# Side-chain swaps in a minibinder against a Frigoribacterium DUF559 protein

The target is a DUF559 domain-containing protein from an unclassified Frigoribacterium.

Target sequence: MLRDRSRLGGCDRVMVTPSTAAAQSLLHPPGDLALSIAVVDSALRLRPEDRPRLTDVARLLRPGRARELLRLVDARAESGTESVVRVRLREAGVRADVQVWVSGRYRVDLLVDGWLVIECTSWEFHASPQQYADDRRRTVALTTAGYVVLEVTYRQVFEEWETVLAAVRHLLATARPRRMPR

Starting binder sequence: GREKIFEKMKRIAELFKEYSAEEIREKGEEIQREVSELLRRGEITYEEFKKIADKLMFIYMLAMASEGLSEEEKDEIRDRLIDLLEELWDEIDR

Backbone model:
């Protein structure tokens, strides 16, 4: 049905959404691919109902690029920092799963090779003494279960990525446990 | 309290085109420090804290990703950010 060229016109009165802004960022001169995907991941997390509009706009404007980008989108990420880490690791040949339940009790931000946990902070804050203590208990529990835990800040991810990548590569090369964590 | 945080976030969105991404990041960190204090005092919930943090990160990422967009496209982003922040306020204020 090829009559849909004008349907964007009908949807345009409600098309000014975060997903529309994300689609526009994908259409302009190549920027940081990880950042573009993180914007799309975040937009879909914030408004999941926007996914059909985003897909339609991307396909109409840049069909080949839209397919590449949709393959990389993962709205399960719970922060833009997680999305950036995931995509940049993928660009470096490292596959990470996001929001993985481990040890039946903890959901980790990223998991590489089944044993390397990467925890991201969007902003540097512990909201209360109880939450600080809970975070410390979490790290101890993951370590006891045999995971290696790398914690990174959003500043490191956005401004010192090569340092983060070097740490990940070092751990992957030197710290693989002999038995996979439980 | 919460109204002051919301007004600061709206101000960042209203001036989205005038601030560099680094200025937006700096203002976002200032806001997050204030939000953390509200949480410690019990004036907002942890879920509200996380929603505010996520919105600030989104604004920062959009500022970085929008470099090179036309002025018209940046105006659309600004308008959508303002709408998004008003939706957040309605959820928090009930």
């Amino acid at each position: 049905m090829l009559r849909d060229r004008s349907r964007l016109g009908g949807c345009d009165r409600v098309m000014v959404t975060p997903s529309t802004a994300a689609a526009q960022s994908l259409l302009h001169p190549p920027g940081d691919l990880a950042l573009s995907i993180a914007v799309v991941d975040s937009a879909l997390r914030l408004r999941p109902e926007d996914r059909p509009r985003l897909t339609d706009v991307a396909r109409l404007l840049r069909p080949g690029r839209a397919r590449e980008l949709l393959r990389l989108v993962d709205a399960r990420a719970e922060s833009g920092t997680e999305s950036v880490v995931r995509v940049r690791l993928r660009e470096a040949g490292v596959r990470a799963d996001v929001q993985v339940w481990v040890s039946g009790r903890y959901r980790v931000d990223l998991l590489v090779d089944g044993w390397l946990v990467i925890e991201c902070t969007s902003w540097e804050f512990h909201a209360s003494p109880q939450q600080y203590a809970d975070d410390r208990r979490r790290t101890v529990a993951l370590t006891t279960a045999g995971y290696v835990v790398l914690e990174v800040t959003y500043r490191q991810v956005f401004e010192e990525w090569e340092t983060v990548l070097a740490a990940v590569r070092h751990l992957l090369a030197t710290a693989r446990p002999r038995r996979m964590p439980r | 309290g919460r109204e002051k945080i919301f007004e600061k976030m709206k101000r960042i969105a209203e001036l989205f085109k005038e601030y560099s991404a680094e200025e937006i990041r700096e203002k976002g960190e200032e806001i997050q420090r204030e939000v953390s204090e509200l949480l410690r005092r019990g004036e907002i919930t942890y879920e509200e804290f996380k929603k505010i943090a996520d919105k600030l990160m989104f604004i920062y990422m959009l500022a970085m990703a929008s470099e090179g967009l036309s002025e018209e496209e940046k105006d659309e982003i600004r308008d959508r950010l303002i709408d998004l922040l008003e939706e957040l306020w309605d959820e928090i204020d009930r």

All structures here are computer models, and every effect on binding is predicted from them rather than measured.

## Helix 3 and its flanking helices

Round 1 makes the swaps K55R/A65L in binder helix 3, and predicted binding improves. Where Ala65 touches only target Leu35, the larger Leu65 also reaches Val39, plausibly covering more of this hydrophobic patch. Arg55 does not maintain the lysine's contact with target Leu46. The contacts point toward the leucine, although neither swap is tested alone. Both carry forward into the current lead.

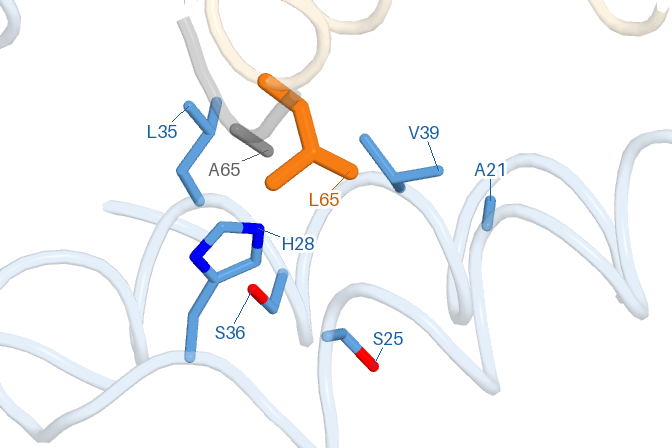
A65L beside target Leu35 and Val39, with the old side chain in gray, the new in orange and target residues in blue. These views use one predicted model apiece and draw its polar contacts as dashes; the discussion ignores those that don't recur across predictions.

In round 2, R33F/I77Q leaves predicted binding about unchanged. In helix 2, Phe33 rests against target His126, whereas the arginine lies against Phe125. In helix 4, Ile77 has no consistent partner, and Gln77 only grazes target Ala21 and Gln24. Trading one neighbor for another seems to offer little, even with some added packing elsewhere, and the current lead stands.

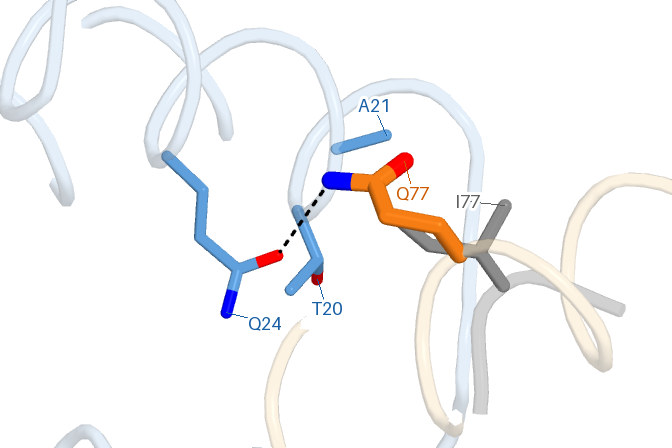
I77Q with target Thr20, Ala21 and Gln24.

With Q32M/M57I, round 3 yields a design more likely to bind, by the model. Met32 in helix 2 meets target Trp123 as the glutamine does, but its nonpolar side chain may suit the indole ring better. In helix 3, Ile57 keeps the methionine's contacts with target Trp123, Tyr154 and Phe158, loses Ser122, and has less flexibility to surrender on binding. Binder Arg25 also gains a salt bridge to target Glu159. The swaps share the credit and enter the current lead.

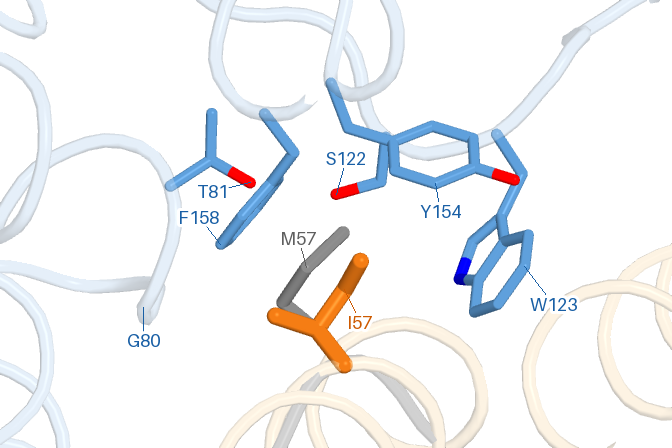
M57I among target Ser122, Trp123, Tyr154 and Phe158.

Round 4 introduces G28V/D83N, which reduces predicted binding. Gly28 in helix 2 brushes target Trp123, while Val28 finds no lasting contact; position 83 in helix 4 has none before or after. Binder Arg25 stops packing against target Tyr154, which hints at an indirect disturbance, but the contacts offer no firm explanation. The pair is dropped.

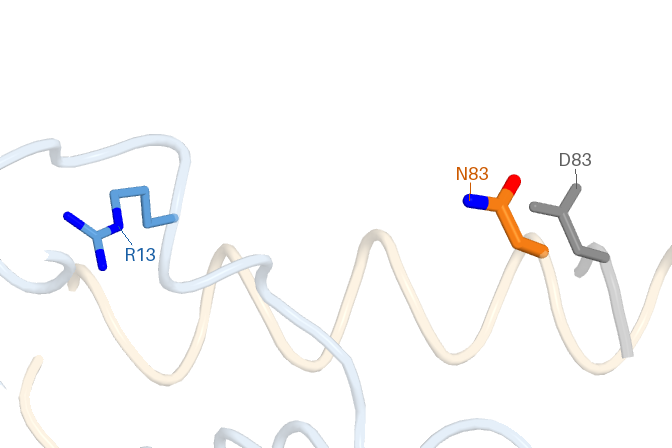
D83N shown with target Arg13.

Round 5, E22Q/F58P, makes the design far less likely to bind, and the model cannot place it reliably on the target. In the current lead, Phe58 of helix 3 lies against target Val39, Ser42 and Leu46. Proline removes that ring and a backbone hydrogen bond that the helix relies on. This seems a likelier cause than neutralizing binder Glu22, which sits near the like-charged target Glu159. Neither swap is kept.

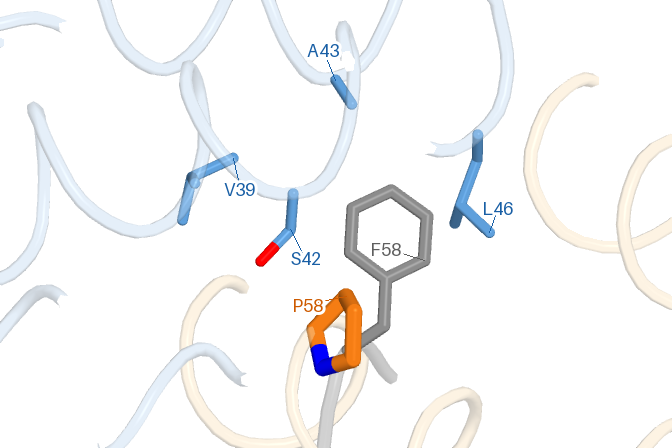
F58P with target Val39, Ser42, Ala43 and Leu46.

## The aromatic face and the Leu35–Val39 patch

The swaps of round 6, G28Y/R55W, make no clear difference to predicted binding. Tyr28 goes well beyond glycine's light touch, packing against target Trp123 and Tyr154 and hydrogen bonding to the Ser122 backbone. Trp55, however, only skims target Leu46, against which Arg55 has by now settled. A gain and a loss may cancel, and position 28 apparently has room for a large residue. The current lead is retained.

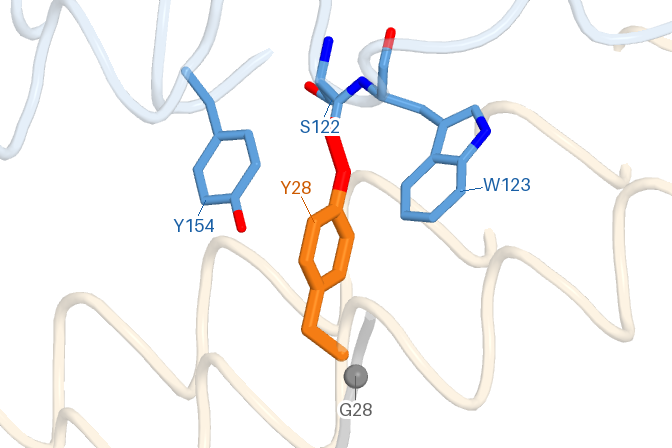
G28Y beside target Ser122, Trp123 and Tyr154.

Round 7 brings R2K/L65V, and predicted binding is improved. Position 2 in helix 1 makes no regular target contact with either side chain. Val65 preserves the leucine's packing against target Leu35 and Val39 and adds Ala21 and Ala22, so the shorter side chain may let helix 3 seat more snugly. Consistent with this, binder Asp54 gains contact with target Ser79, and binder Ile57 with target Ser122. The swaps are not separated, and both join the current lead.

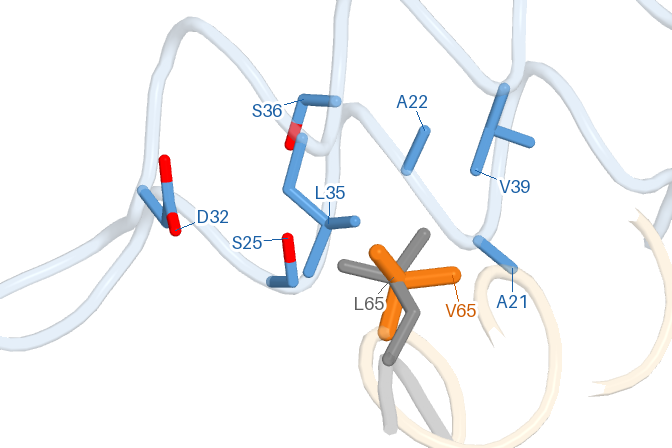
L65V among target Ala21, Ala22, Leu35 and Val39.

R33K/M61H, in round 8, lowers the modelled likelihood of binding. Met61 in helix 3 reaches into a largely nonpolar pocket formed by target Leu35, Ala38, Val39, Gly80 and Phe158. Histidine, more polar and less pliable, retains only Leu35 and Phe158. Lys33 meanwhile loses the arginine's contact with target Phe125, and binder Arg25 and Glu29 disengage from target Tyr154. Poorer filling of the pocket is a reasonable inference, though either swap could contribute. Both are discarded.

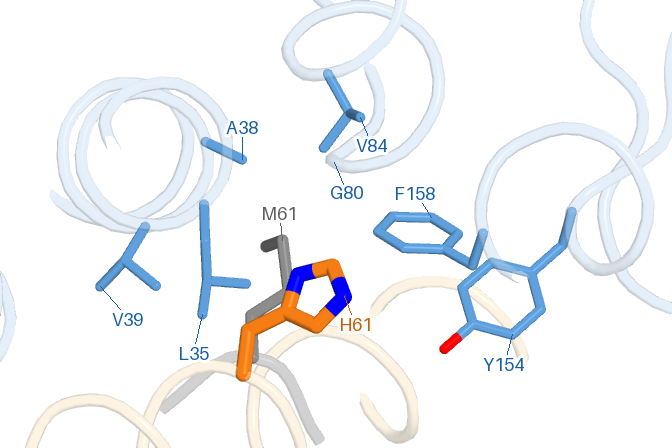
M61H with target Leu35, Ala38, Val39, Gly80 and Phe158.

Round 9 tests E29I/R55K, and predicted binding falls sharply. Glu29 in helix 2 packs against target Trp123 and Tyr154, hydrogen bonds to Tyr154 and forms a salt bridge with Arg155. Isoleucine can make neither polar interaction and touches only Trp123. Since Lys55 still meets target Leu46, the losses at position 29 are the more probable cause. The current lead stays in place.

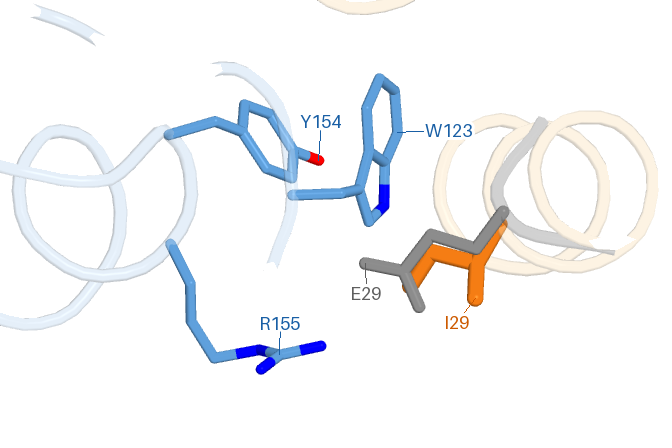
E29I beside target Trp123, Tyr154 and Arg155.

## The central helix

In round 10, I57P/R80A greatly reduces predicted binding. Ile57 at this stage contacts target Ser122, Tyr154 and Phe158, whereas Pro57 meets Trp123 and Tyr154. In helix 4, shortening Arg80 to alanine moves its contact from target Thr17 to Pro18. Binder Glu29 also loses its hold on target Tyr154. As in round 5, a proline may distort helix 3, and the variant is set aside.

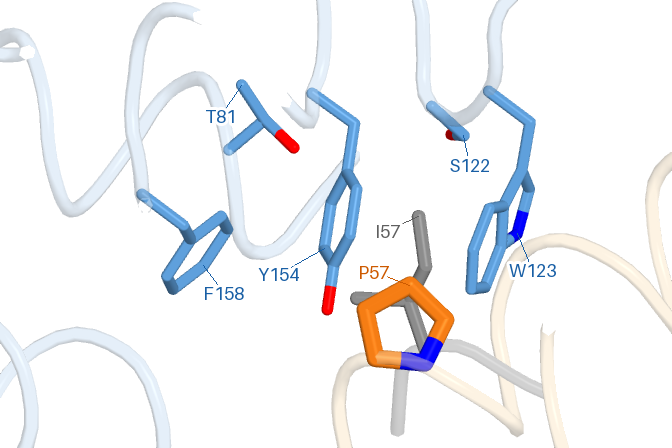
I57P among target Ser122, Trp123, Tyr154 and Phe158.

Round 11 combines G28V/M61D, giving a design that the model finds much less likely to bind. No dependable bound arrangement emerges, so the new contacts are unknown. Aspartate would put a short, charged side chain into the nonpolar pocket that Met61 fills, where shedding water is costly. The swap of Gly28, next to target Trp123, also accompanies the decline in round 4 and may contribute. Neither is adopted.

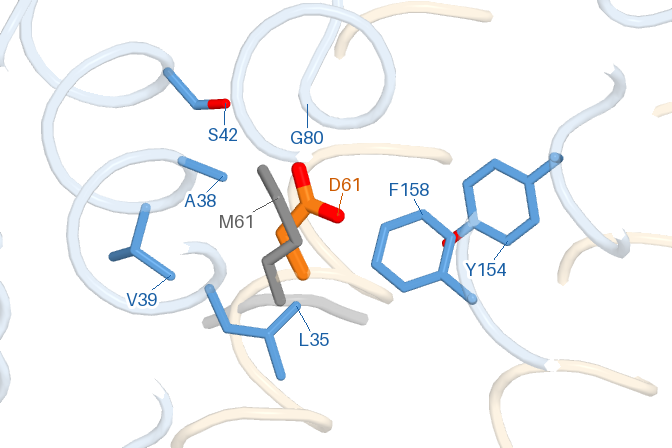
M61D with target Leu35, Ala38, Val39, Gly80 and Phe158.

F58W/V65I follows in round 12, with a large drop in predicted binding. Trp58 keeps the phenylalanine's contacts with target Pro18, Val39, Ser42 and Leu46 and adds Ala43. Ile65 loses target Ala21, and binder Leu84 loses target Leu46. These modest changes do not explain so large an effect, although enlarging both residues on one helix face could crowd the interface. Phe58 and Val65 remain.

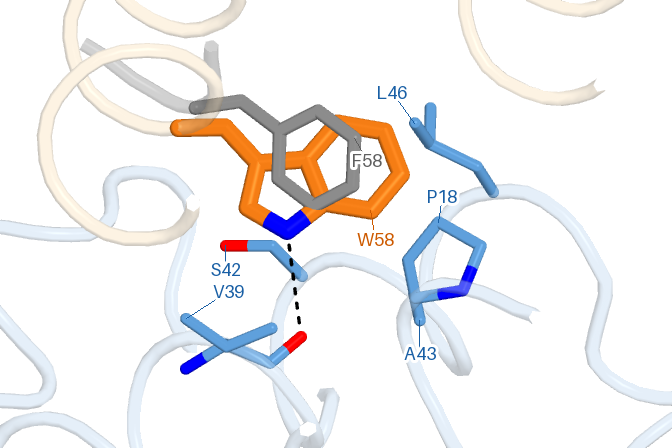
F58W among target Pro18, Val39, Ser42, Ala43 and Leu46.

## Across helices 2, 3 and 4

Round 13 applies E29W/S66I, and the model rates binding as less likely. Trp29 lies against target Trp123, Tyr154 and Arg155 and hydrogen bonds to Glu159, but gives up the glutamate's salt bridge and its hydrogen bond to Tyr154. Position 66 in helix 3 only brushes target Ala21 either way. Binder Arg25, Ile57 and Leu84 each lose some packing, so the new ring may not repay what is lost. The current lead is unaltered.

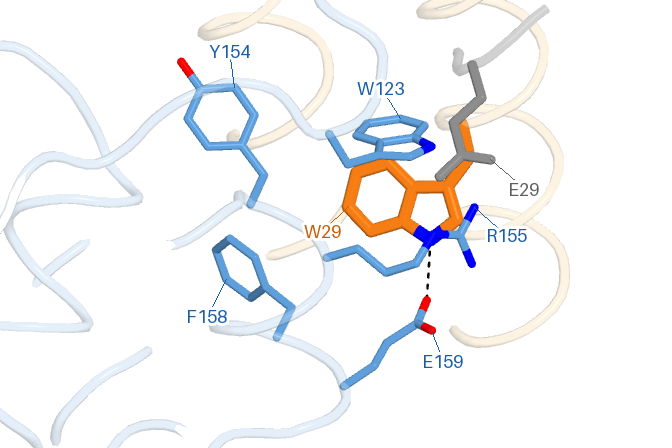
E29W with target Trp123, Tyr154, Arg155 and Glu159.

After M61A/V65A in round 14, predicted binding is much reduced, and the model finds no convincing placement for the binder. Alanine favors helices, so missing side-chain volume is a likelier explanation than a broken helix. Methyl groups probably cannot replace Met61 in its pocket and Val65 against target Ala21, Ala22, Leu35 and Val39. The starting design docks with Ala65, which casts more suspicion on position 61. Both swaps are rejected.

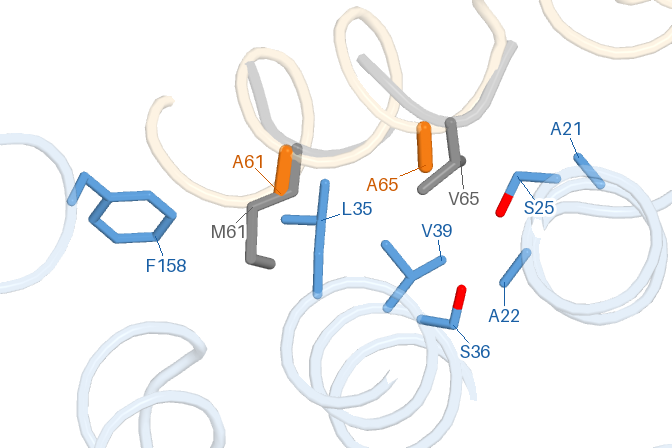
M61A/V65A laid onto the earlier design's pose, with target Ala21, Ala22, Leu35, Val39 and Phe158.

Round 15 makes L39N/E87D, and predicted binding holds roughly level. In helix 2, Leu39 packs against target Ala127, while Asn39 instead hydrogen bonds to the backbone of Ser128. In helix 4, Asp87 preserves the glutamate's salt bridge with target Arg47, suggesting that either acidic side chain can reach it. With no predicted advantage, the pair is not carried forward.

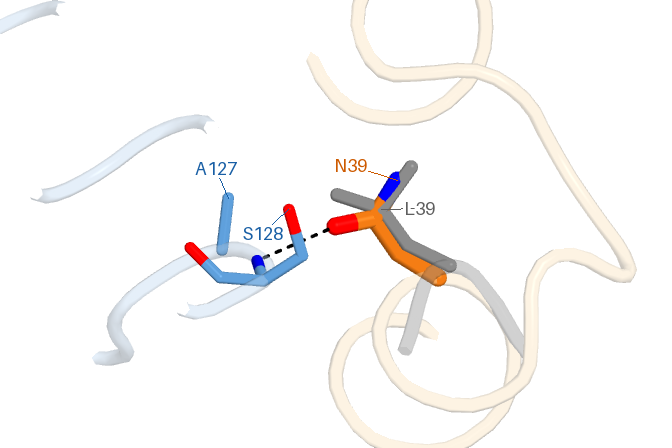
L39N beside target Ala127 and Ser128.

In round 16, E29Y/R80L is about as likely to bind as the current lead, by the model. Like tryptophan, Tyr29 replaces the glutamate's polar interactions with a hydrogen bond to target Glu159 while packing against Trp123, Tyr154 and Arg155. Leu80 exchanges the arginine's contact with target Thr17 for a glancing one with Pro18. Binder Met32 and Ser36 gain contact with target Phe125, perhaps offsetting packing lost by binder Arg25 and Ile57. The current lead is kept.

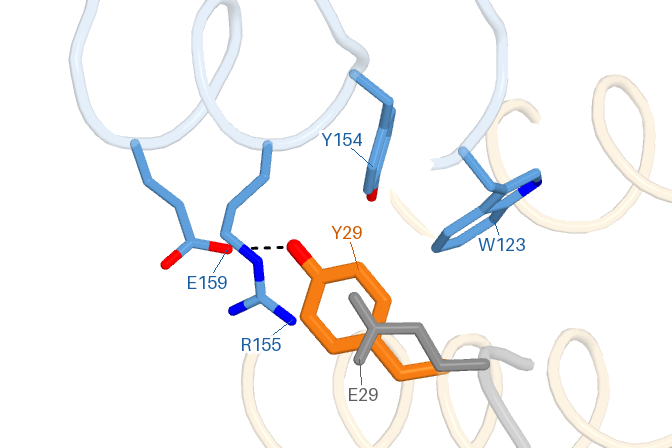
E29Y with target Trp123, Tyr154, Arg155 and Glu159.

## The interface as a whole

The best design is that of round 7, which carries R2K/Q32M/K55R/M57I/A65V relative to the start. Its predicted binding is greatly improved, and its interface is modelled with confidence.

Final binder sequence: GKEKIFEKMKRIAELFKEYSAEEIREKGEEIMREVSELLRRGEITYEEFKKIADRLIFIYMLAMVSEGLSEEEKDEIRDRLIDLLEELWDEIDR

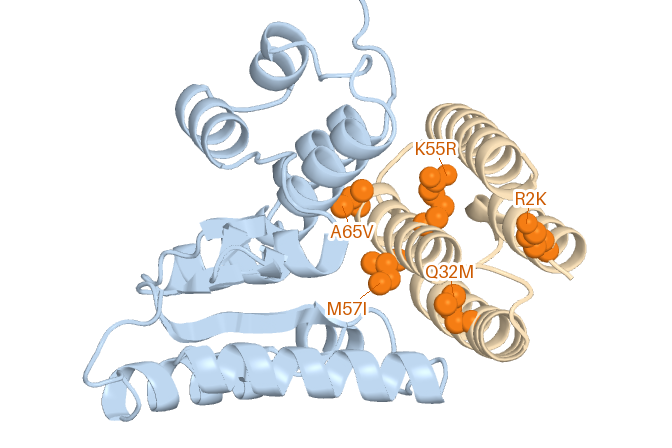
The final complex, with the target in pale blue, the binder in pale orange and side chains that differ from the start as orange spheres.

Because every round pairs its swaps, preferences at single positions remain inferences. The predictions favor, above all, an intact helix 3 with a closely fitted hydrophobic face. This means Ile57 against target Tyr154 and Phe158, Phe58 against target Val39 and Leu46, a long, flexible Met61 between target Leu35 and Phe158, and a compact Val65 reaching target Ala21 and Ala22.

In helix 2, they favor nonpolar Met32 against target Trp123, and a residue at position 29 that both packs against target Tyr154 and makes a polar contact nearby. Glutamate does this, and tyrosine appears tolerable, although the tryptophan variant shows that such contacts are no guarantee. Salt bridges border the modelled core, linking binder Arg25, Glu29, Asp54, Glu76 and Glu87 to target Glu159, Arg155, Arg45, Arg13 and Arg47, respectively. Binder positions 39, 55 and 77 seem more permissive.

The predictions argue against proline at binder position 57 or 58, a polar, charged or very small residue at 61, isoleucine at 29, enlarging 58 and 65 together and, less certainly, valine at 28.